Mutations in a minibinder against Marinospirillum cytochrome C

A phenylalanine on a helix of cytochrome C from Marinospirillum marks the site studied here, with an alanine, a methionine, a tyrosine and several charged residues nearby. All structures and binding outcomes below are computational predictions, and none comes from an assay.

Target sequence: MQNKKWLPLGAALILTLGLSLPMHAGSLSEDVDLRIETFDEIDRLFKALRFKVVNMRSEDHKGAMEYSDQLIRHAYRLPGLFEEPSPREQFPQSRARPQIWDRKDRYDFLLNQFTDNLEEIHELLEQERLTDAGRLIDRTAQSCRQCHNTFRYR

Starting binder, 82 residues: RRRRRLVRQARRNYEAFLAQLELRRAARARRRRRRRDDFDDDDDEEDDERDEDAKAEVMRNHLEKAEEAADEGDDDDDDDDA

Predicted complex (target, then binder):
Amino acid sequence: MQNKKWLPLGAALILTLGLSLPMHAGSLSEDVDLRIETFDEIDRLFKALRFKVVNMRSEDHKGAMEYSDQLIRHAYRLPGLFEEPSPREQFPQSRARPQIWDRKDRYDFLLNQFTDNLEEIHELLEQERLTDAGRLIDRTAQSCRQCHNTFRYR
Amino acid sequence: RRRRRLVRQARRNYEAFLAQLELRRAARARRRRRRRDDFDDDDDEEDDERDEDAKAEVMRNHLEKAEEAADEGDDDDDDDDA
């Protein structure tokens, strides 16, 4: 009798861990879809943070910190989602150019600059230095365009 | 009373933003219909629309926080009933 209970409970626990297992055991197409979603979340969070900090000059420091923290967490997912070559030529839903993998050192350098900027923005927000954070947010937006021109199809 | 004024102001700001957004998007749609396809500016318009959506999200969240603060004040009035 315990063996039957163990199997259903094992399946339920695997379903909880299964959110992780499909990512590891899933197809490369699922990784491509996840990175598209991750970039969409990064774009949303960055734009929301910029509006709150730069345009509104919001006194809601906790809300700004929450956007910044989530932005950093999503940004750190990106290296794991670009390990295998998976450009648009193989996955039509993707906008990724092959140059990401052909020039991986350059791609990684720009991504590291992006994540470093996000961490510095977070530190400035912790210090309630909104003007300095806003200036760095604007510079970071400019860097996003530079990376997109090199590594993303239109 | 201060909390309720803040709710009304946040609601007016949010609704005014949504109204302006609708007008801007209608104007973009008219321009796209006049232009032909194969247009690189579509990526810029898509980026602008995502930016507008993020602004709307922030303004909606601000309104919701104001409403929650006002509801907490209203809950204190229930203690006067027998």

The binder meets the target through its second helix and the loop before it. Each trial mutates the parent sequence, meaning the best design so far, and is compared with it. Mutations are always in the binder, and target residues are labelled as such.

Trial 1 combines R50H, M59W and K65L. Binder R50 and K65 form salt bridges with target D43 and D60, respectively, and M59 rests against target F51. The set leaves the design a much weaker predicted binder, with no reliable placement on the target. Losing both positive charges may be responsible, as may the bulk of tryptophan.

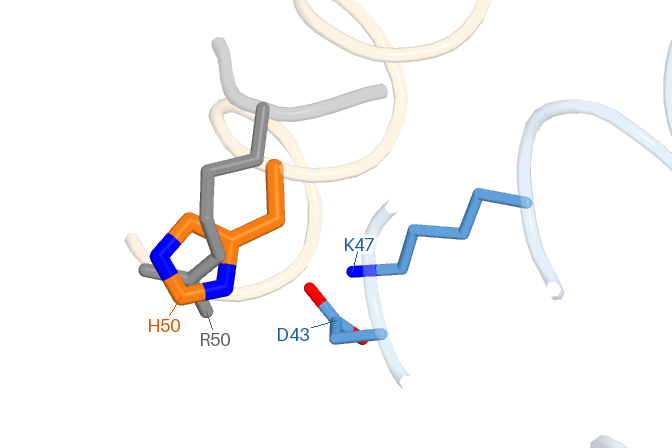
R50H beside target D43 and K47, with the old side chain gray, the new one orange and target residues blue. Dashes in these pictures mark polar contacts in a single prediction; some don't hold up in repeat predictions, and the text doesn't count them.

Trial 2 makes D43E, D51T and H62E. Binder D43 pairs with target R95 and touches target R154, D51 lies against target K47, and H62 has no steady partner. Per the model, binding moves upward, and this variant becomes the parent sequence. E43 adds a salt bridge to target R152, while T51 stays against target K47. E62 forms a salt bridge with target K52, hydrogen-bonds to target S58 and touches target M56, although it sits near the like charge of target D60. The new charge pairs plausibly help, but no mutation is tested alone.

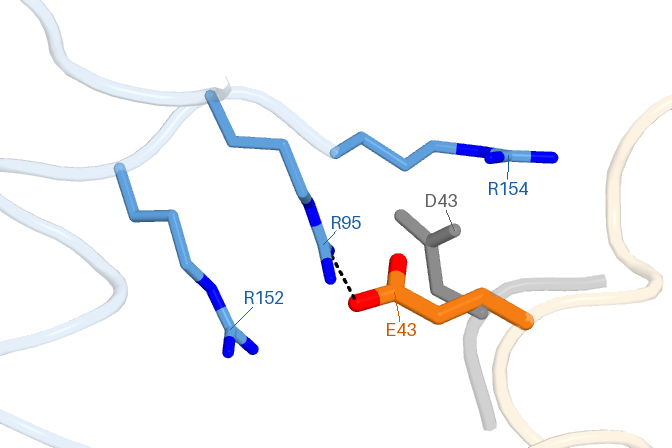
D43E with target R95, R152 and R154.

Trial 3 introduces A27E, K55Q and N61E. Binder A27 has no steady target contact, K55 leans on target F51, and N61 hydrogen-bonds to target Y67. For predicted binding, the combination is very harmful. No dependable complex emerges, so contacts cannot explain the loss, though further negative charge on an already acidic binder may contribute.

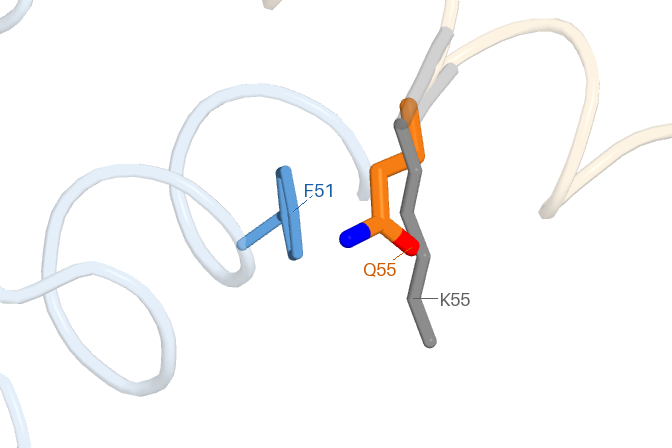
K55Q near target F51, with the variant overlaid on the parent's pose.

Trial 4 tests E43D, A54V and N61E. Binder E43 pairs with target R95 and R152, A54 sits against target K47 and A48, and N61 bonds to target Y67. With these mutations, predicted binding stays about level, and the parent sequence is kept. V54 also reaches target R44, and E61 retains the hydrogen bond. However, D43 loses its salt bridges, and binder E57 loses its bonds to target R44 and Y67. Gains and losses may cancel.

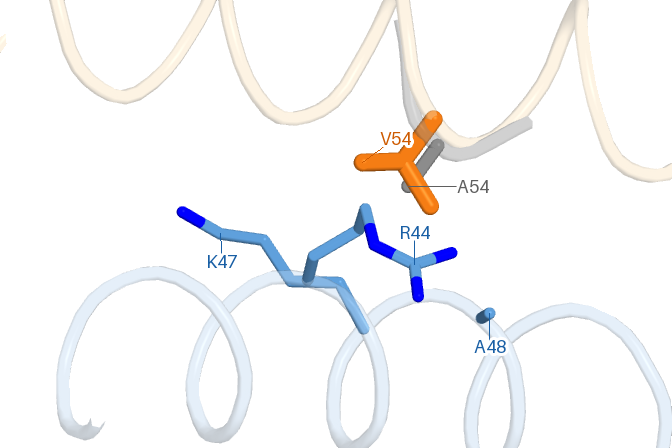
A54V with target R44, K47 and A48.

Trial 5 makes A10L, D44E and K55N. Of the original residues, only binder K55 has a steady contact, with target F51. The variant's predicted affinity sinks far below that of the parent sequence, and its position on the target is uncertain. Asparagine is short and a poor helix former, which could weaken the support for target F51.

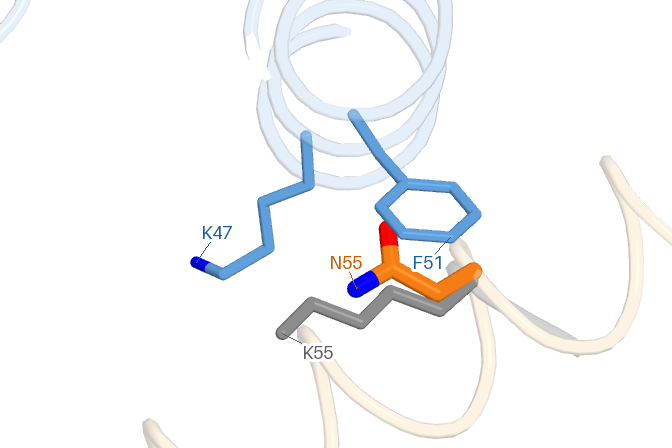
K55N near target K47 and F51, with the variant overlaid on the parent's pose.

Trial 6 combines E43S, M59V and K65M. Binder E43 pairs with target R95 and R152, M59 touches target F51, and K65 pairs with target D60. The mutations leave a weaker predicted binder. V59 still meets target F51, but S43 and M65 only graze target R95 and D60, respectively. Neither neutral side chain can form a salt bridge, which may account for the decline.

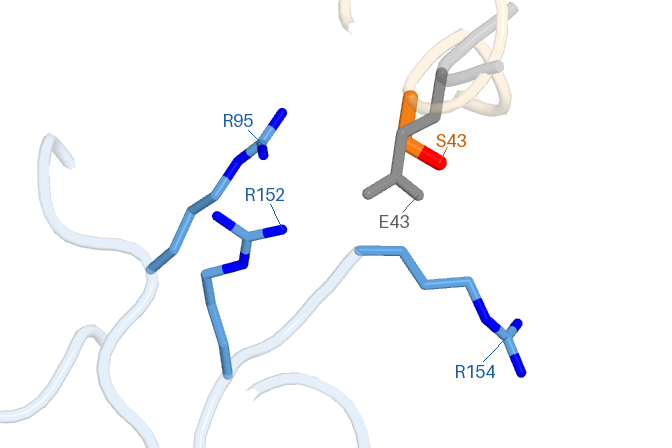
E43S with target R95, R152 and R154.

Trial 7 introduces R50D, T51K and E62Q. Binder R50 and E62 form salt bridges with target D43 and K52, respectively, and T51 lies against target K47. Per the model, binding moves sharply downward, and no trustworthy arrangement is found. In the parent's geometry, D50 and K51 would each face a like charge and Q62 would give up a salt bridge, so all are plausible causes.

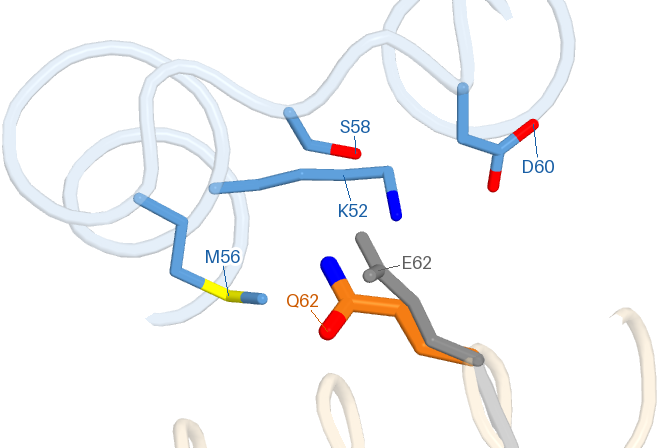
E62Q near target K52, M56, S58 and D60, with the variant overlaid on the parent's pose.

Trial 8 tests E43K, A54R and E57K. Binder E43 pairs with target R95 and R152, A54 touches target K47 and A48, and E57 bonds to target R44 and Y67. The set is highly detrimental to predicted binding, and the binder has no settled placement. Each mutation brings a positive charge toward target arginines or lysines, making repulsion a likely reason.

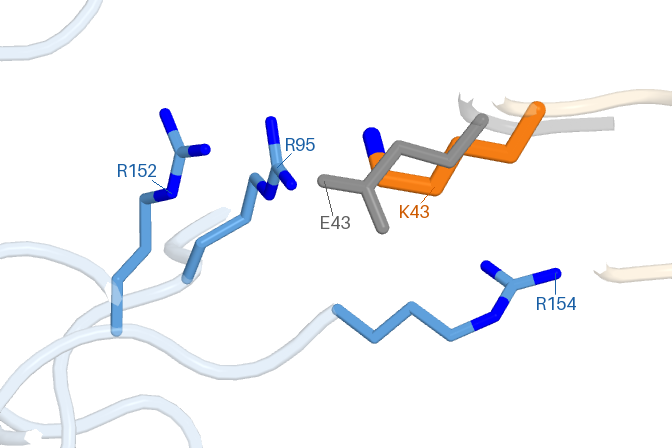
E43K near target R95, R152 and R154, with the variant overlaid on the parent's pose.

Trial 9 makes D40E, A54G and M59L. Binder D40 has a backbone hydrogen bond with target R154, A54 meets target K47 and A48, and M59 meets target F51. With these mutations, predicted binding drops steeply, and the model cannot place the binder reliably. Glycine removes the methyl group facing the target and tends to loosen helices, although the other mutations may share the blame.

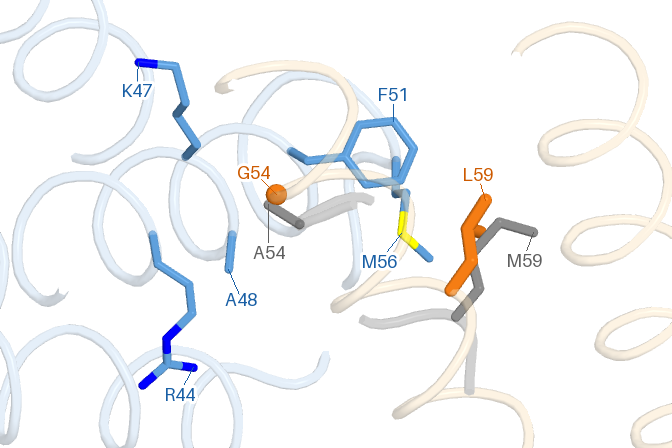
A54G and M59L with target R44, K47, A48, F51 and M56.

Trial 10 combines D40Q, K55I and K65Y. Binder D40 hydrogen-bonds to target R154, K55 rests on target F51, and K65 pairs with target D60. The variant's expected affinity falls well below the parent's, with no credible bound structure. Removing the charge opposite target D60 is one possible cause, consistent with trials 1 and 6.

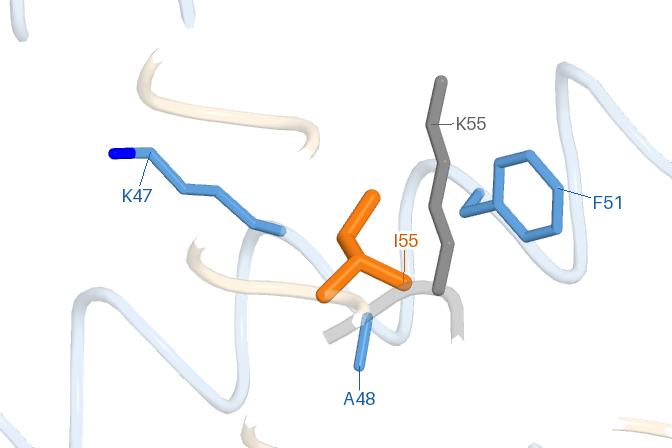
K55I with target K47, A48 and F51.

Trial 11 introduces R1G, A54I and K55Q. Binder R1 has no steady target contact, A54 touches target K47 and A48, and K55 touches target F51. The result is a stronger predicted binder, which becomes the parent sequence. I54 extends to target R44, and Q55 stays against target F51. Elsewhere, binder R50 gains a hydrogen bond to the backbone of target D40, T51 gains one to target K47, and M59 reaches target M56, while E43 loses its salt bridges. Isoleucine may fill the space beside target A48 better than alanine, though its effect is not isolated. Glutamine at 55 is evidently tolerated here, despite trial 3.

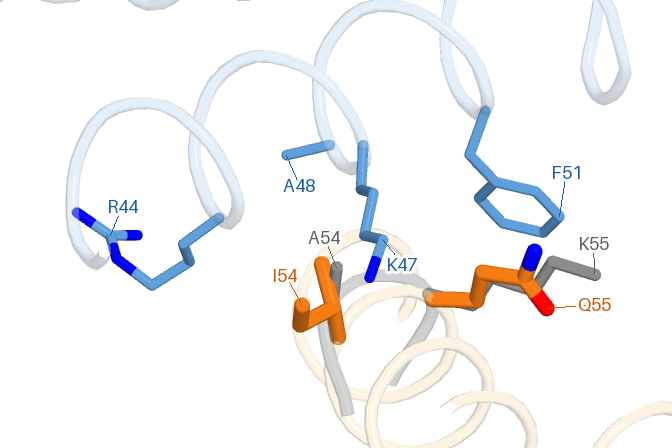
A54I and K55Q with target R44, K47, A48 and F51.

Trial 12 tests R50N, Q55I and K65Y. Binder R50 bonds to target D40 and D43, Q55 touches target F51, and K65 pairs with target D60. Per the model, binding moves downward. I55 and Y65 still touch the same partners, but N50 only brushes target D43, and binder D47 no longer pairs with target K47. The lost salt bridges probably outweigh a new one between binder R2 and target E59.

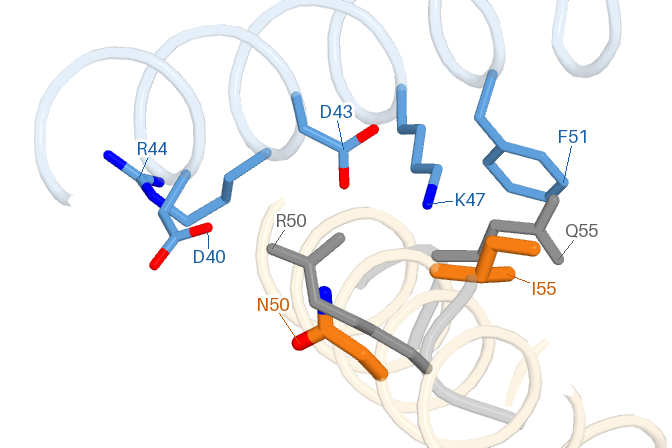
R50N and Q55I with target D40, D43, R44, K47 and F51.

Trial 13 makes N61E, A69E and D79E. Binder N61 now only skims target Y67, and A69 and D79 have no steady partners. For predicted binding, the set is essentially inconsequential, and it is not carried forward. E61 restores the hydrogen bond to target Y67, which apparently brings little net gain in this combination.

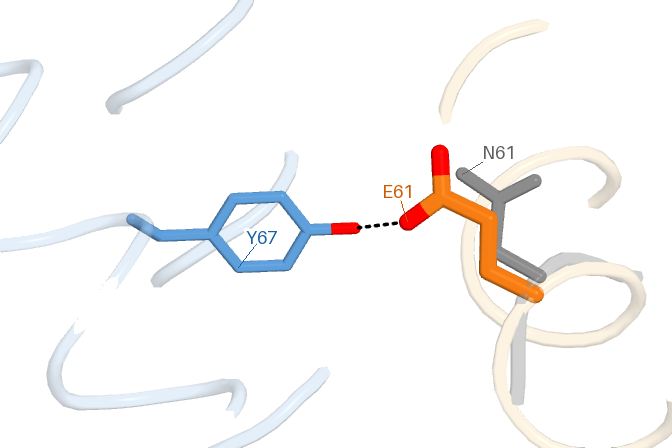
N61E with target Y67.

Trial 14 combines R3L, D40E and A82D, at binder positions that have no steady target contact in the parent sequence. With these mutations, predicted binding stays about where it was, and the parent is retained. E40 makes only a glancing contact with target R154, while L3 and D82 find no partner, which fits the lack of effect.

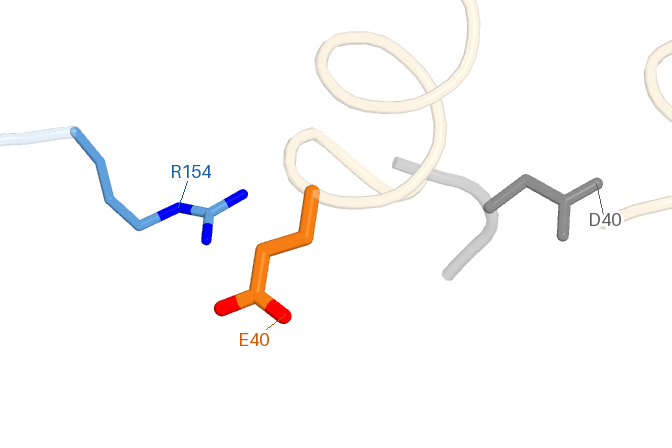
D40E near target R154, with the parent overlaid on the variant's pose.

Trial 15 introduces E43D, Q55W and N61K. Binder E43 and N61 lightly touch target R154 and Y67, respectively, and Q55 lies against target F51. The variant's computed affinity sinks far below the parent's, and no reliable complex forms. Tryptophan may crowd target F51, or lysine may be a poor partner for target Y67.

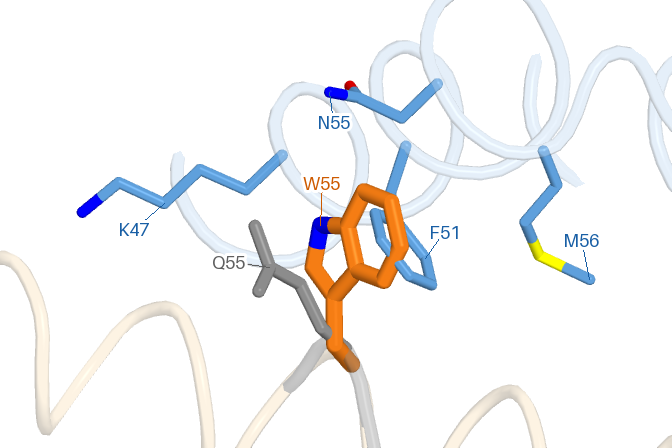
Q55W near target K47, F51, N55 and M56, with the variant overlaid on the parent's pose.

Trial 16 tests A10L, R24L and N61E. Binder A10 and R24, in the first helix, have no steady target contact, and N61 grazes target Y67. The mutations leave a stronger predicted binder and are kept. E61 hydrogen-bonds to target Y67, but it does so in trial 13 too, without a gain. The leucines make no steady target contact, so the interface does not fully explain the result; they may stabilize the binder itself.

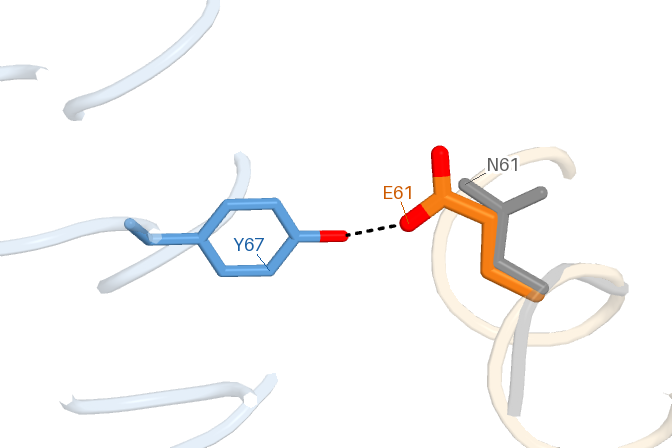
N61E with target Y67.

The trial 16 variant is the best design overall, with a confidently modelled interface and far better predicted binding than the start. It carries R1G, A10L, R24L, D43E, D51T, A54I, K55Q, N61E and H62E.

Final sequence: GRRRRLVRQLRRNYEAFLAQLELLRAARARRRRRRRDDFDDDEDEEDDERTEDIQAEVMREELEKAEEAADEGDDDDDDDDA

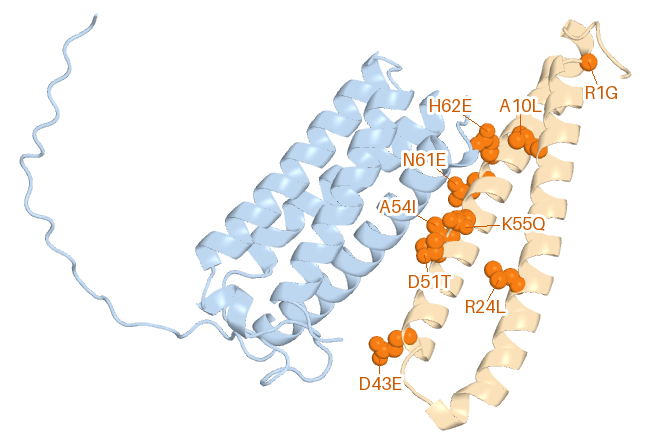
The final complex, with the target pale blue, the binder pale orange and side chains that differ from the start as orange spheres.

The predictions favor a helix with a largely nonpolar center and polar partners on either side, although every trial changes several positions at once. In the center, binder I54 lies against target R44, K47 and A48, and V58, which is never varied, meets target A48, F51, K52 and Y67. The flexible chains of binder Q55 and M59 flank target F51. Around them, the predictions favor positive side chains at binder 50 and 65, opposite target D43 and D60, and glutamate at 62, opposite target K52. Binder T51 and E61 supply hydrogen bonds to target K47 and Y67. Binder D40 pairs with target R154 in the final model, though that contact varies between designs.

The predictions disfavor sets that remove the positive charge at binder 50 or 65, place glycine at 54, put tryptophan beside target F51, or bring positive charges toward target R44 and K47.